The target is a carboxypeptidase-like regulatory domain-containing protein from Chitinophaga.

Target sequence: MKSFLILWLLLAGCPALAQDNNRSLYIINGKVADSADMAGLNIKKMDVLQGARAAGIMHAGGKRIVLVTLADDQFDVQGLVINEKGQPLRRVKIRPDGRQKGVKTNRKGRFRMAALKAGTTLTVSRNGYRRETRNIFKRPDGVITVTLQKD

Starting minibinder: GVEKLVKKLIKVLKKYGDSNEAQEEIEKLIKNSGYSEEDQAEAYVRLLVEAIKEKVIGYNLLYLIYKHKDKYEKYPVYQKYSAEADKLVEKLN

The two are predicted to dock like this:
Amino acid sequence: MKSFLILWLLLAGCPALAQDNNRSLYIINGKVADSADMAGLNIKKMDVLQGARAAGIMHAGGKRIVLVTLADDQFDVQGLVINEKGQPLRRVKIRPDGRQKGVKTNRKGRFRMAALKAGTTLTVSRNGYRRETRNIFKRPDGVITVTLQKD
Amino acid sequence: GVEKLVKKLIKVLKKYGDSNEAQEEIEKLIKNSGYSEEDQAEAYVRLLVEAIKEKVIGYNLLYLIYKHKDKYEKYPVYQKYSAEADKLVEKLN
């Protein structure tokens, strides 16, 4: 059964979400996000948790919990990993969460991943550098550029 | 029965934490269980109840439960344990 509240939020361009940015905790496919992450998503459904359940289960401190389920989608992504000087980094591990296979950057600092599921978090790591993460909630506009900072 | 499956699912949560890996394994175990849709509904909602009790509830599990809610909420057994979850939450407040 689809809630009338969920349909209202989607049709109205989510004005309640915009008004409640400081009072809402966004969870997109199980991952903590902020209101900026909501732009352009292909949303299958949205559930709002309020009151005692939000406060008691997740210790949300009076905030609404907005649970976003993305539509099932897969897309190819391309990336580039660079250091702080803009130089490409090879042998950087790109590890998706879940059961999807990871890859490593080539000598030009580039990587490709086929059929990446919407909602995947990529962990970007190499020895000697601070680990970075990227939440991939929608098809990227182009090459994903990740800058790794030295430890 | 379903209780044994739920105990197995709690072990998955403890092994992998509140993670995408746990979510995928839980979905796989329930889907491949051979149980009816009604028993699968029971497994999901009893998992919620037990995860609250065991203090292993997190945002990923919450998302997983609500992802499937529309399919399963029609079953009386789902409604029963959803109400139990609400009572547990009220006691925590």

All structures and effects on binding described here are computed, not measured.

## Variant 1

The starting design is our template. In its helix 4, lysine 69 goes to tyrosine and aspartate 70 to glutamine. Lys69 grazes target Lys45, while Asp70 forms a salt bridge with it. Predicted binding is sharply reduced. No reliable pose emerges; losing the charge pair is a plausible cause, though the tyrosine may contribute.

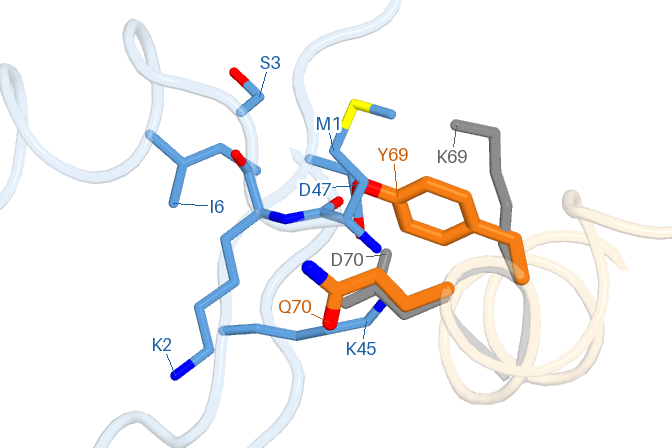
Tyr69 and Gln70 laid onto the template's pose near target Lys45 and Asp47, with old side chains gray, new ones orange and target residues blue. These views use one predicted model apiece and draw its polar contacts as dashes; a bond that most other predictions lack is treated as absent in the text.

## Variant 2

Tyrosine 59 becomes methionine and asparagine 60 glutamate, both in helix 4. Tyr59 rests against target Leu25, Ile27, Val32 and Met58; Asn60 skims target Asn29 and Gly30. This is expected to be a much weaker binder. Its placement is uncertain, but methionine probably cannot replace a broad ring on that hydrophobic patch.

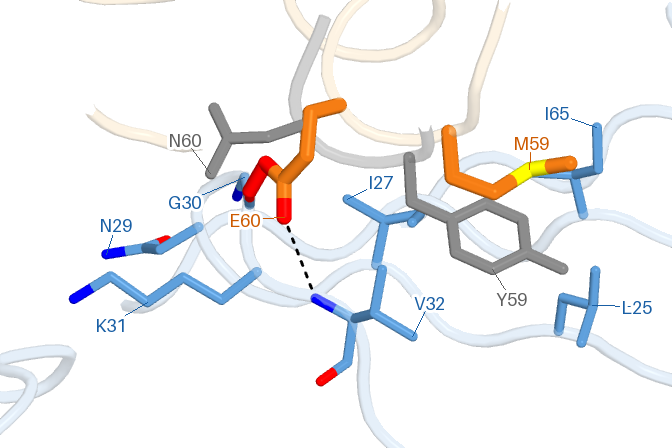
Tyrosine 59 to methionine and asparagine 60 to glutamate, near target Ile27, Gly30 and Val32.

## Variant 3

Glutamate 73, which brushes target Met1, changes to leucine. Aspartate 86, salt-bridged from helix 5 to target Arg53, changes to glutamate. Computed binding goes down. The binder shifts, Leu73 finds no steady partner, and Glu86 hydrogen-bonds to target Ser3 instead. The arginine pairing may depend on side-chain length as well as charge.

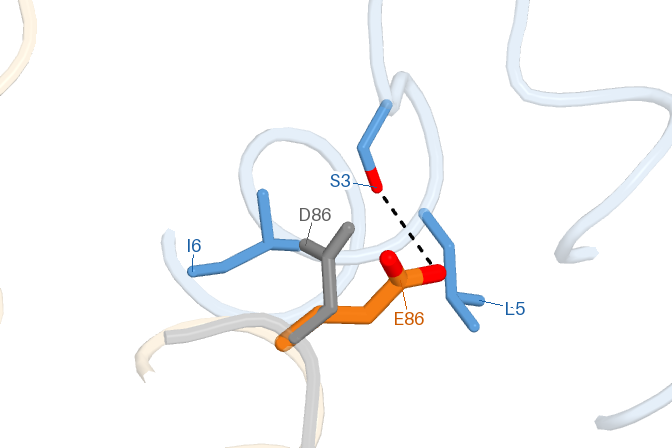
Aspartate 86 to glutamate near target Ser3, Leu5 and Ile6, with the old binder laid onto the new pose.

## Variant 4

Here the mutations are leucine 62 to isoleucine and serine 82 to lysine. Leu62 touches target Leu49 and Met58, and Ser82 hydrogen-bonds to target Arg53. The pair is predicted to be tolerated, with no clear gain, so the template stays. Ile62 meets target Ile57, Met58 and Leu67, packing that may offset placing Lys82 beside the positive arginine.

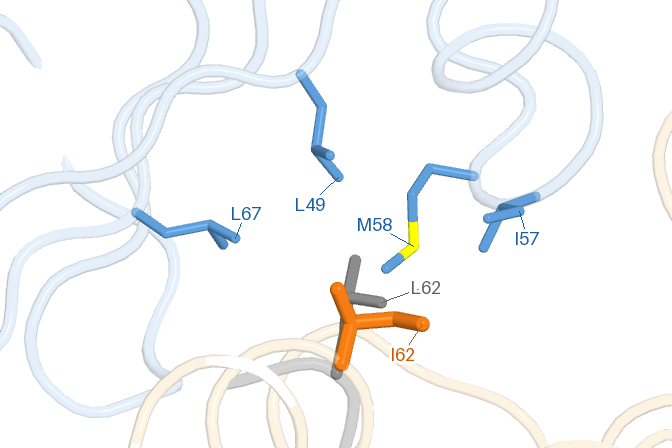
Leucine 62 to isoleucine among target Leu49, Ile57, Met58 and Leu67, with the old binder laid onto the new pose.

## Variant 5

Glutamate 24 in helix 2, hydrogen-bonded to the backbone of target Arg99, becomes serine. Glutamate 73, at the edge of the interface, becomes methionine. Together they are expected to reduce affinity. Neither new residue holds a target contact, and serine is probably too short to reach the arginine's loop.

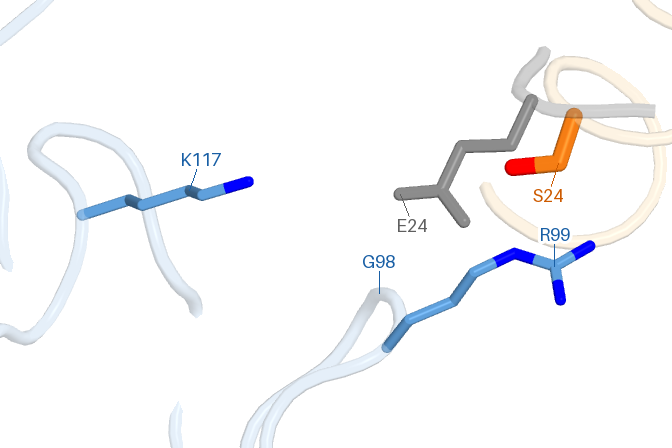
Glutamate 24 to serine near target Gly98 and Arg99.

## Variant 6

Leucine 48 in helix 3, which has no steady target contact, goes to tyrosine, and tyrosine 66 to phenylalanine. Tyr66 lies against target Asp47, Leu49 and Leu67, and hydrogen-bonds to target Arg53 and, through a backbone bond, Lys45. Predicted binding is improved, making this the template. Tyr48 reaches target Ile57, while Phe66 gives up only the arginine bond. Extra hydrophobic burial is a likely reason, though neither mutation is tested alone.

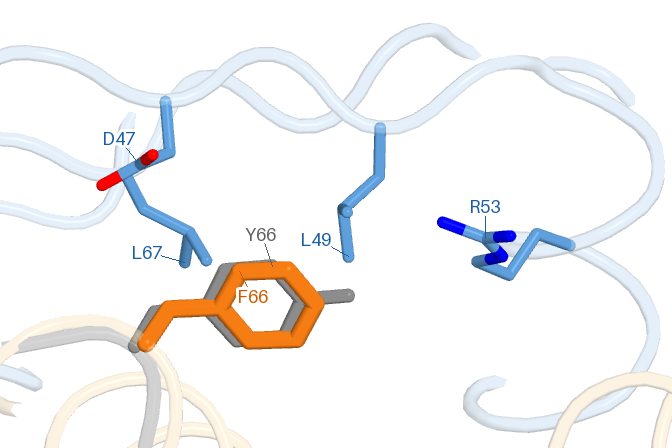
Tyrosine 66 to phenylalanine beside target Asp47, Leu49, Arg53 and Leu67.

## Variant 7

Glutamate 24 changes to tyrosine and tyrosine 63 to threonine. In this template Glu24 touches target Gly98 and both hydrogen-bonds and salt-bridges to Arg99. Tyr63 hydrogen-bonds to target Asn29 and covers Gly30 and Thr69. The combination is predicted to be damaging. Tyr24 merely leans on the arginine and Thr63 touches only the asparagine, so lost polar bonds and coverage probably explain it.

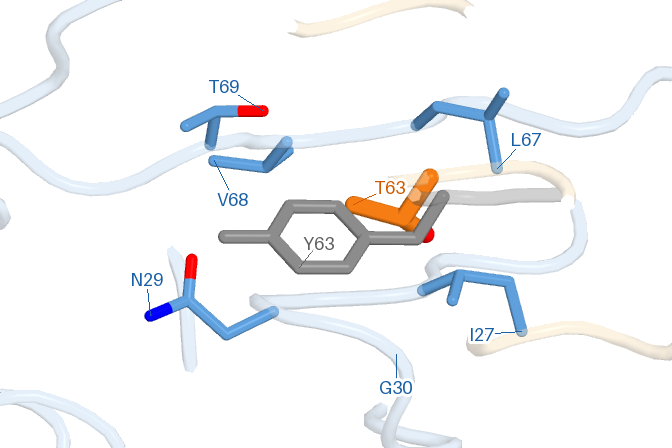
Tyrosine 63 to threonine near target Asn29, Gly30 and Thr69.

## Variant 8

Tyrosine 59, on its hydrophobic patch, becomes leucine. Leucine 62, against target Leu49, Met58 and Leu67, becomes isoleucine. Computed binding goes down steeply, and no convincing pose is found. Since Ile62 was accommodated in variant 4, suspicion falls on position 59, where hydrophobicity alone seems insufficient.

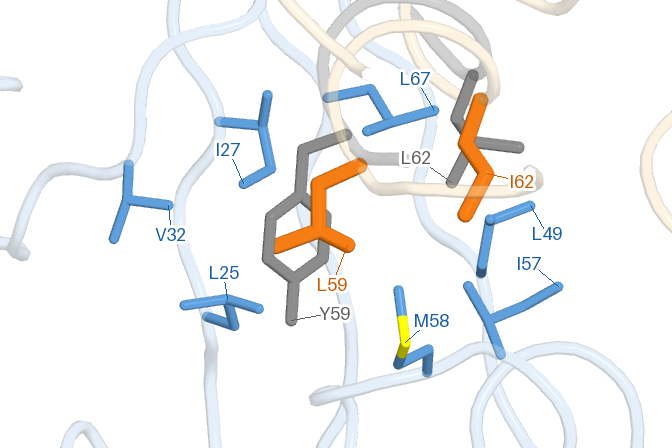
Tyrosine 59 to leucine and leucine 62 to isoleucine, near target Ile27, Val32, Leu49 and Met58.

## Variant 9

Asparagine 20 goes to glutamine, asparagine 60 to tyrosine and serine 82 to glutamate. Asn20 touches target Asp97, Asn60 grazes target Asn29 and Gly30, and Ser82 by now has no steady partner. The trio is expected to enhance affinity and is carried forward. Tyr60 lies over target Gly30 and Lys31, and Glu82 forms a salt bridge with target Arg53. These additions plausibly outweigh a looser helix 2, where Gln20 makes only glancing contacts and Glu21 and Glu24 lose hydrogen bonds.

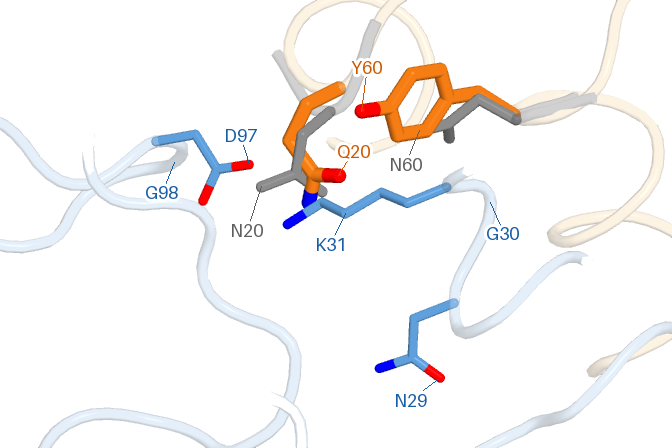
Asparagine 60 to tyrosine and asparagine 20 to glutamine, near target Gly30, Lys31 and Asp97.

## Variant 10

Phenylalanine 66 and aspartate 86 both become glutamine. The ring sits on target Asp47, Leu49 and Leu67, and the acid pairs with target Arg53. Predicted binding is greatly reduced. Gln66 loses target Leu49, Gln86 makes no steady contact, and the binder's Glu82 salt bridge and Tyr48 packing disappear too. Hydrophobic cover and charge pairing both seem to suffer.

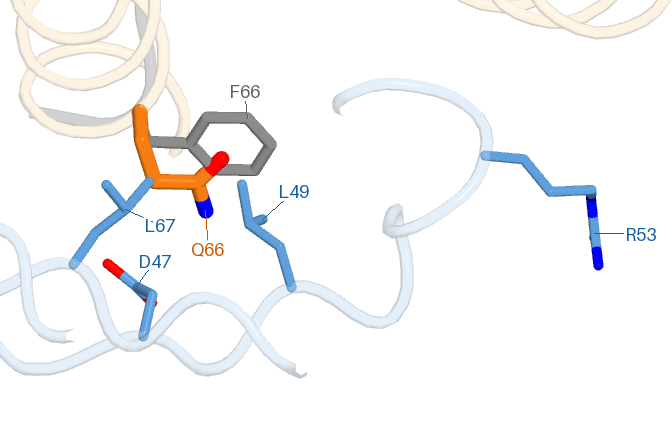
Phenylalanine 66 to glutamine beside target Asp47, Leu49, Arg53 and Leu67.

## Variant 11

Tyrosine 16 in helix 1 changes to lysine, and glutamine 23 in helix 2 to glutamate. Neither has a steady target contact. The result is expected to be a stronger binder and becomes the template. The new residues make no lasting contact either, although binder Gln20 now packs against and hydrogen-bonds to target Asp97. Any effect seems indirect, and the contacts do not explain how it arises.

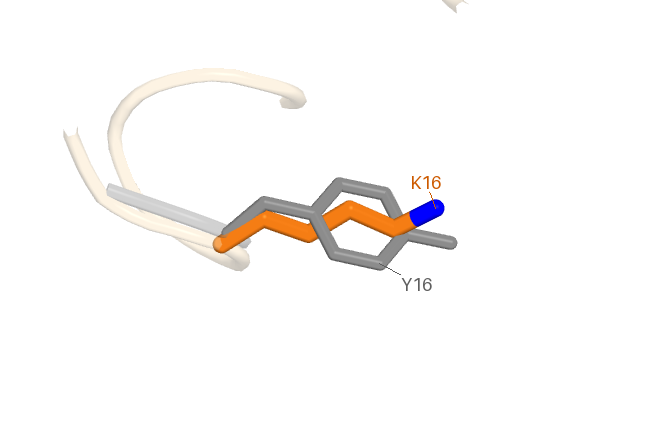
Tyrosine 16 to lysine, with no target residue close enough to draw.

## Variant 12

Glutamate 24 becomes asparagine, tyrosine 59 threonine and tyrosine 63 arginine. Glu24 now only skims target Arg99, whereas Tyr59 covers the hydrophobic patch and Tyr63 engages target Asn29, Gly30 and Thr69. This set is predicted to be severely damaging. There is no dependable pose, probably because two extensively packed rings are removed together.

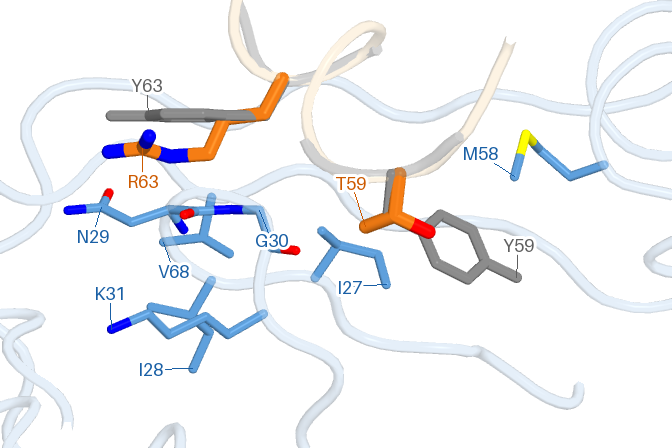
Thr59 and Arg63 laid onto the template's pose near target Ile27, Asn29, Gly30 and Met58.

## Variant 13

Tyrosine 48, against target Ile57, goes to phenylalanine, and glutamate 82, paired with target Arg53, to asparagine. Computed binding goes down a long way. Phe48 keeps its contact, but Asn82 offers the arginine only a hydrogen bond. Binder Gln20 and Tyr63 also lose hydrogen bonds, and Phe66 leaves target Leu49. The lost charge may be responsible, though the missing hydroxyl could matter too.

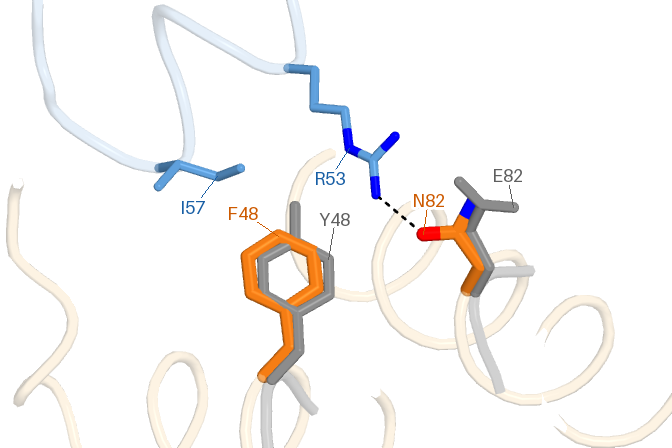
Tyrosine 48 to phenylalanine and glutamate 82 to asparagine, beside target Ile57 and Arg53.

## Variant 14

Tyrosine 59 changes to isoleucine and asparagine 93 to glutamine. Tyr59 spans the hydrophobic patch, while the terminal Asn93 brushes target Ala52, Ala55 and Gly56. The mutations are expected to reduce affinity substantially. The binder shifts, Ile59 reaches only target Ile27, and Gln93 stays peripheral. Again, a smaller side chain seems unable to fill the ring's place.

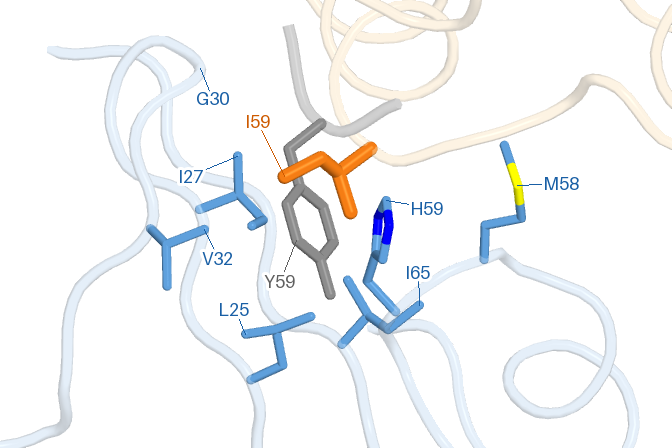
Tyrosine 59 to isoleucine among target Leu25, Ile27, Val32 and Met58.

## Variant 15

Aspartate 70 and glutamate 82 both go to glutamine. Asp70 pairs with target Lys45, despite lying near the like-charged target Asp47, and Glu82 pairs with target Arg53. Predicted binding is heavily reduced, with no trustworthy pose. Neutral amides cannot form either salt bridge, which is the likeliest explanation.

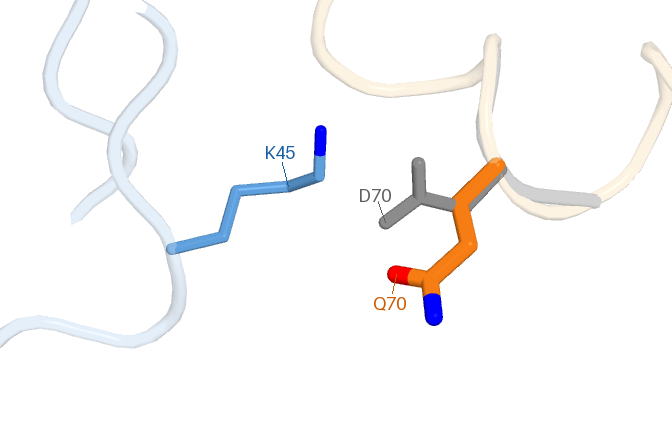
Gln70 laid onto the template's pose beside target Lys45.

## What the target wants

The best design is variant 11, which includes the mutations of variants 6 and 9. Its modelled interface is confident, and its predicted binding is far better than the starting design's.

Final sequence: GVEKLVKKLIKVLKKKGDSQEAEEEIEKLIKNSGYSEEDQAEAYVRLYVEAIKEKVIGYYLLYLIFKHKDKYEKYPVYQKYEAEADKLVEKLN

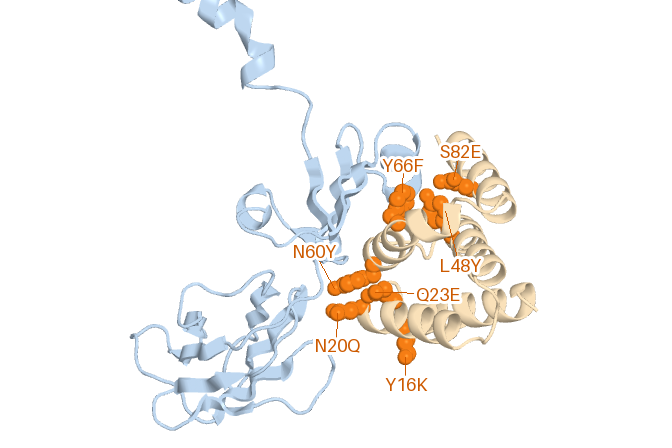
The final complex, with the target pale blue, the binder pale orange and side chains that differ from the start as orange spheres.

The predictions favor an aromatic face on binder helix 4. Tyr59 covers target Leu25, Ile27, Val32 and Met58, and every variant replacing it fares far worse. Tyr60 and Tyr63 cover the target loop around Asn29 and Gly30, while Phe66 and an aliphatic residue at 62 meet target Leu49 and Leu67. From helix 3, Tyr48 adds packing on target Ile57.

Around this core, the predictions favor acids facing the target's basic residues: Asp70 for Lys45, and Glu82 and Asp86 for Arg53. Binder Gln20 adds hydrogen bonds to target Lys31 and Asp97. Because mutations always come in groups, these individual roles remain inferences. On that evidence, avoid non-aromatic residues at binder positions 59, 63 and 66, neutral amides in place of those three acids, and a longer acid at 86.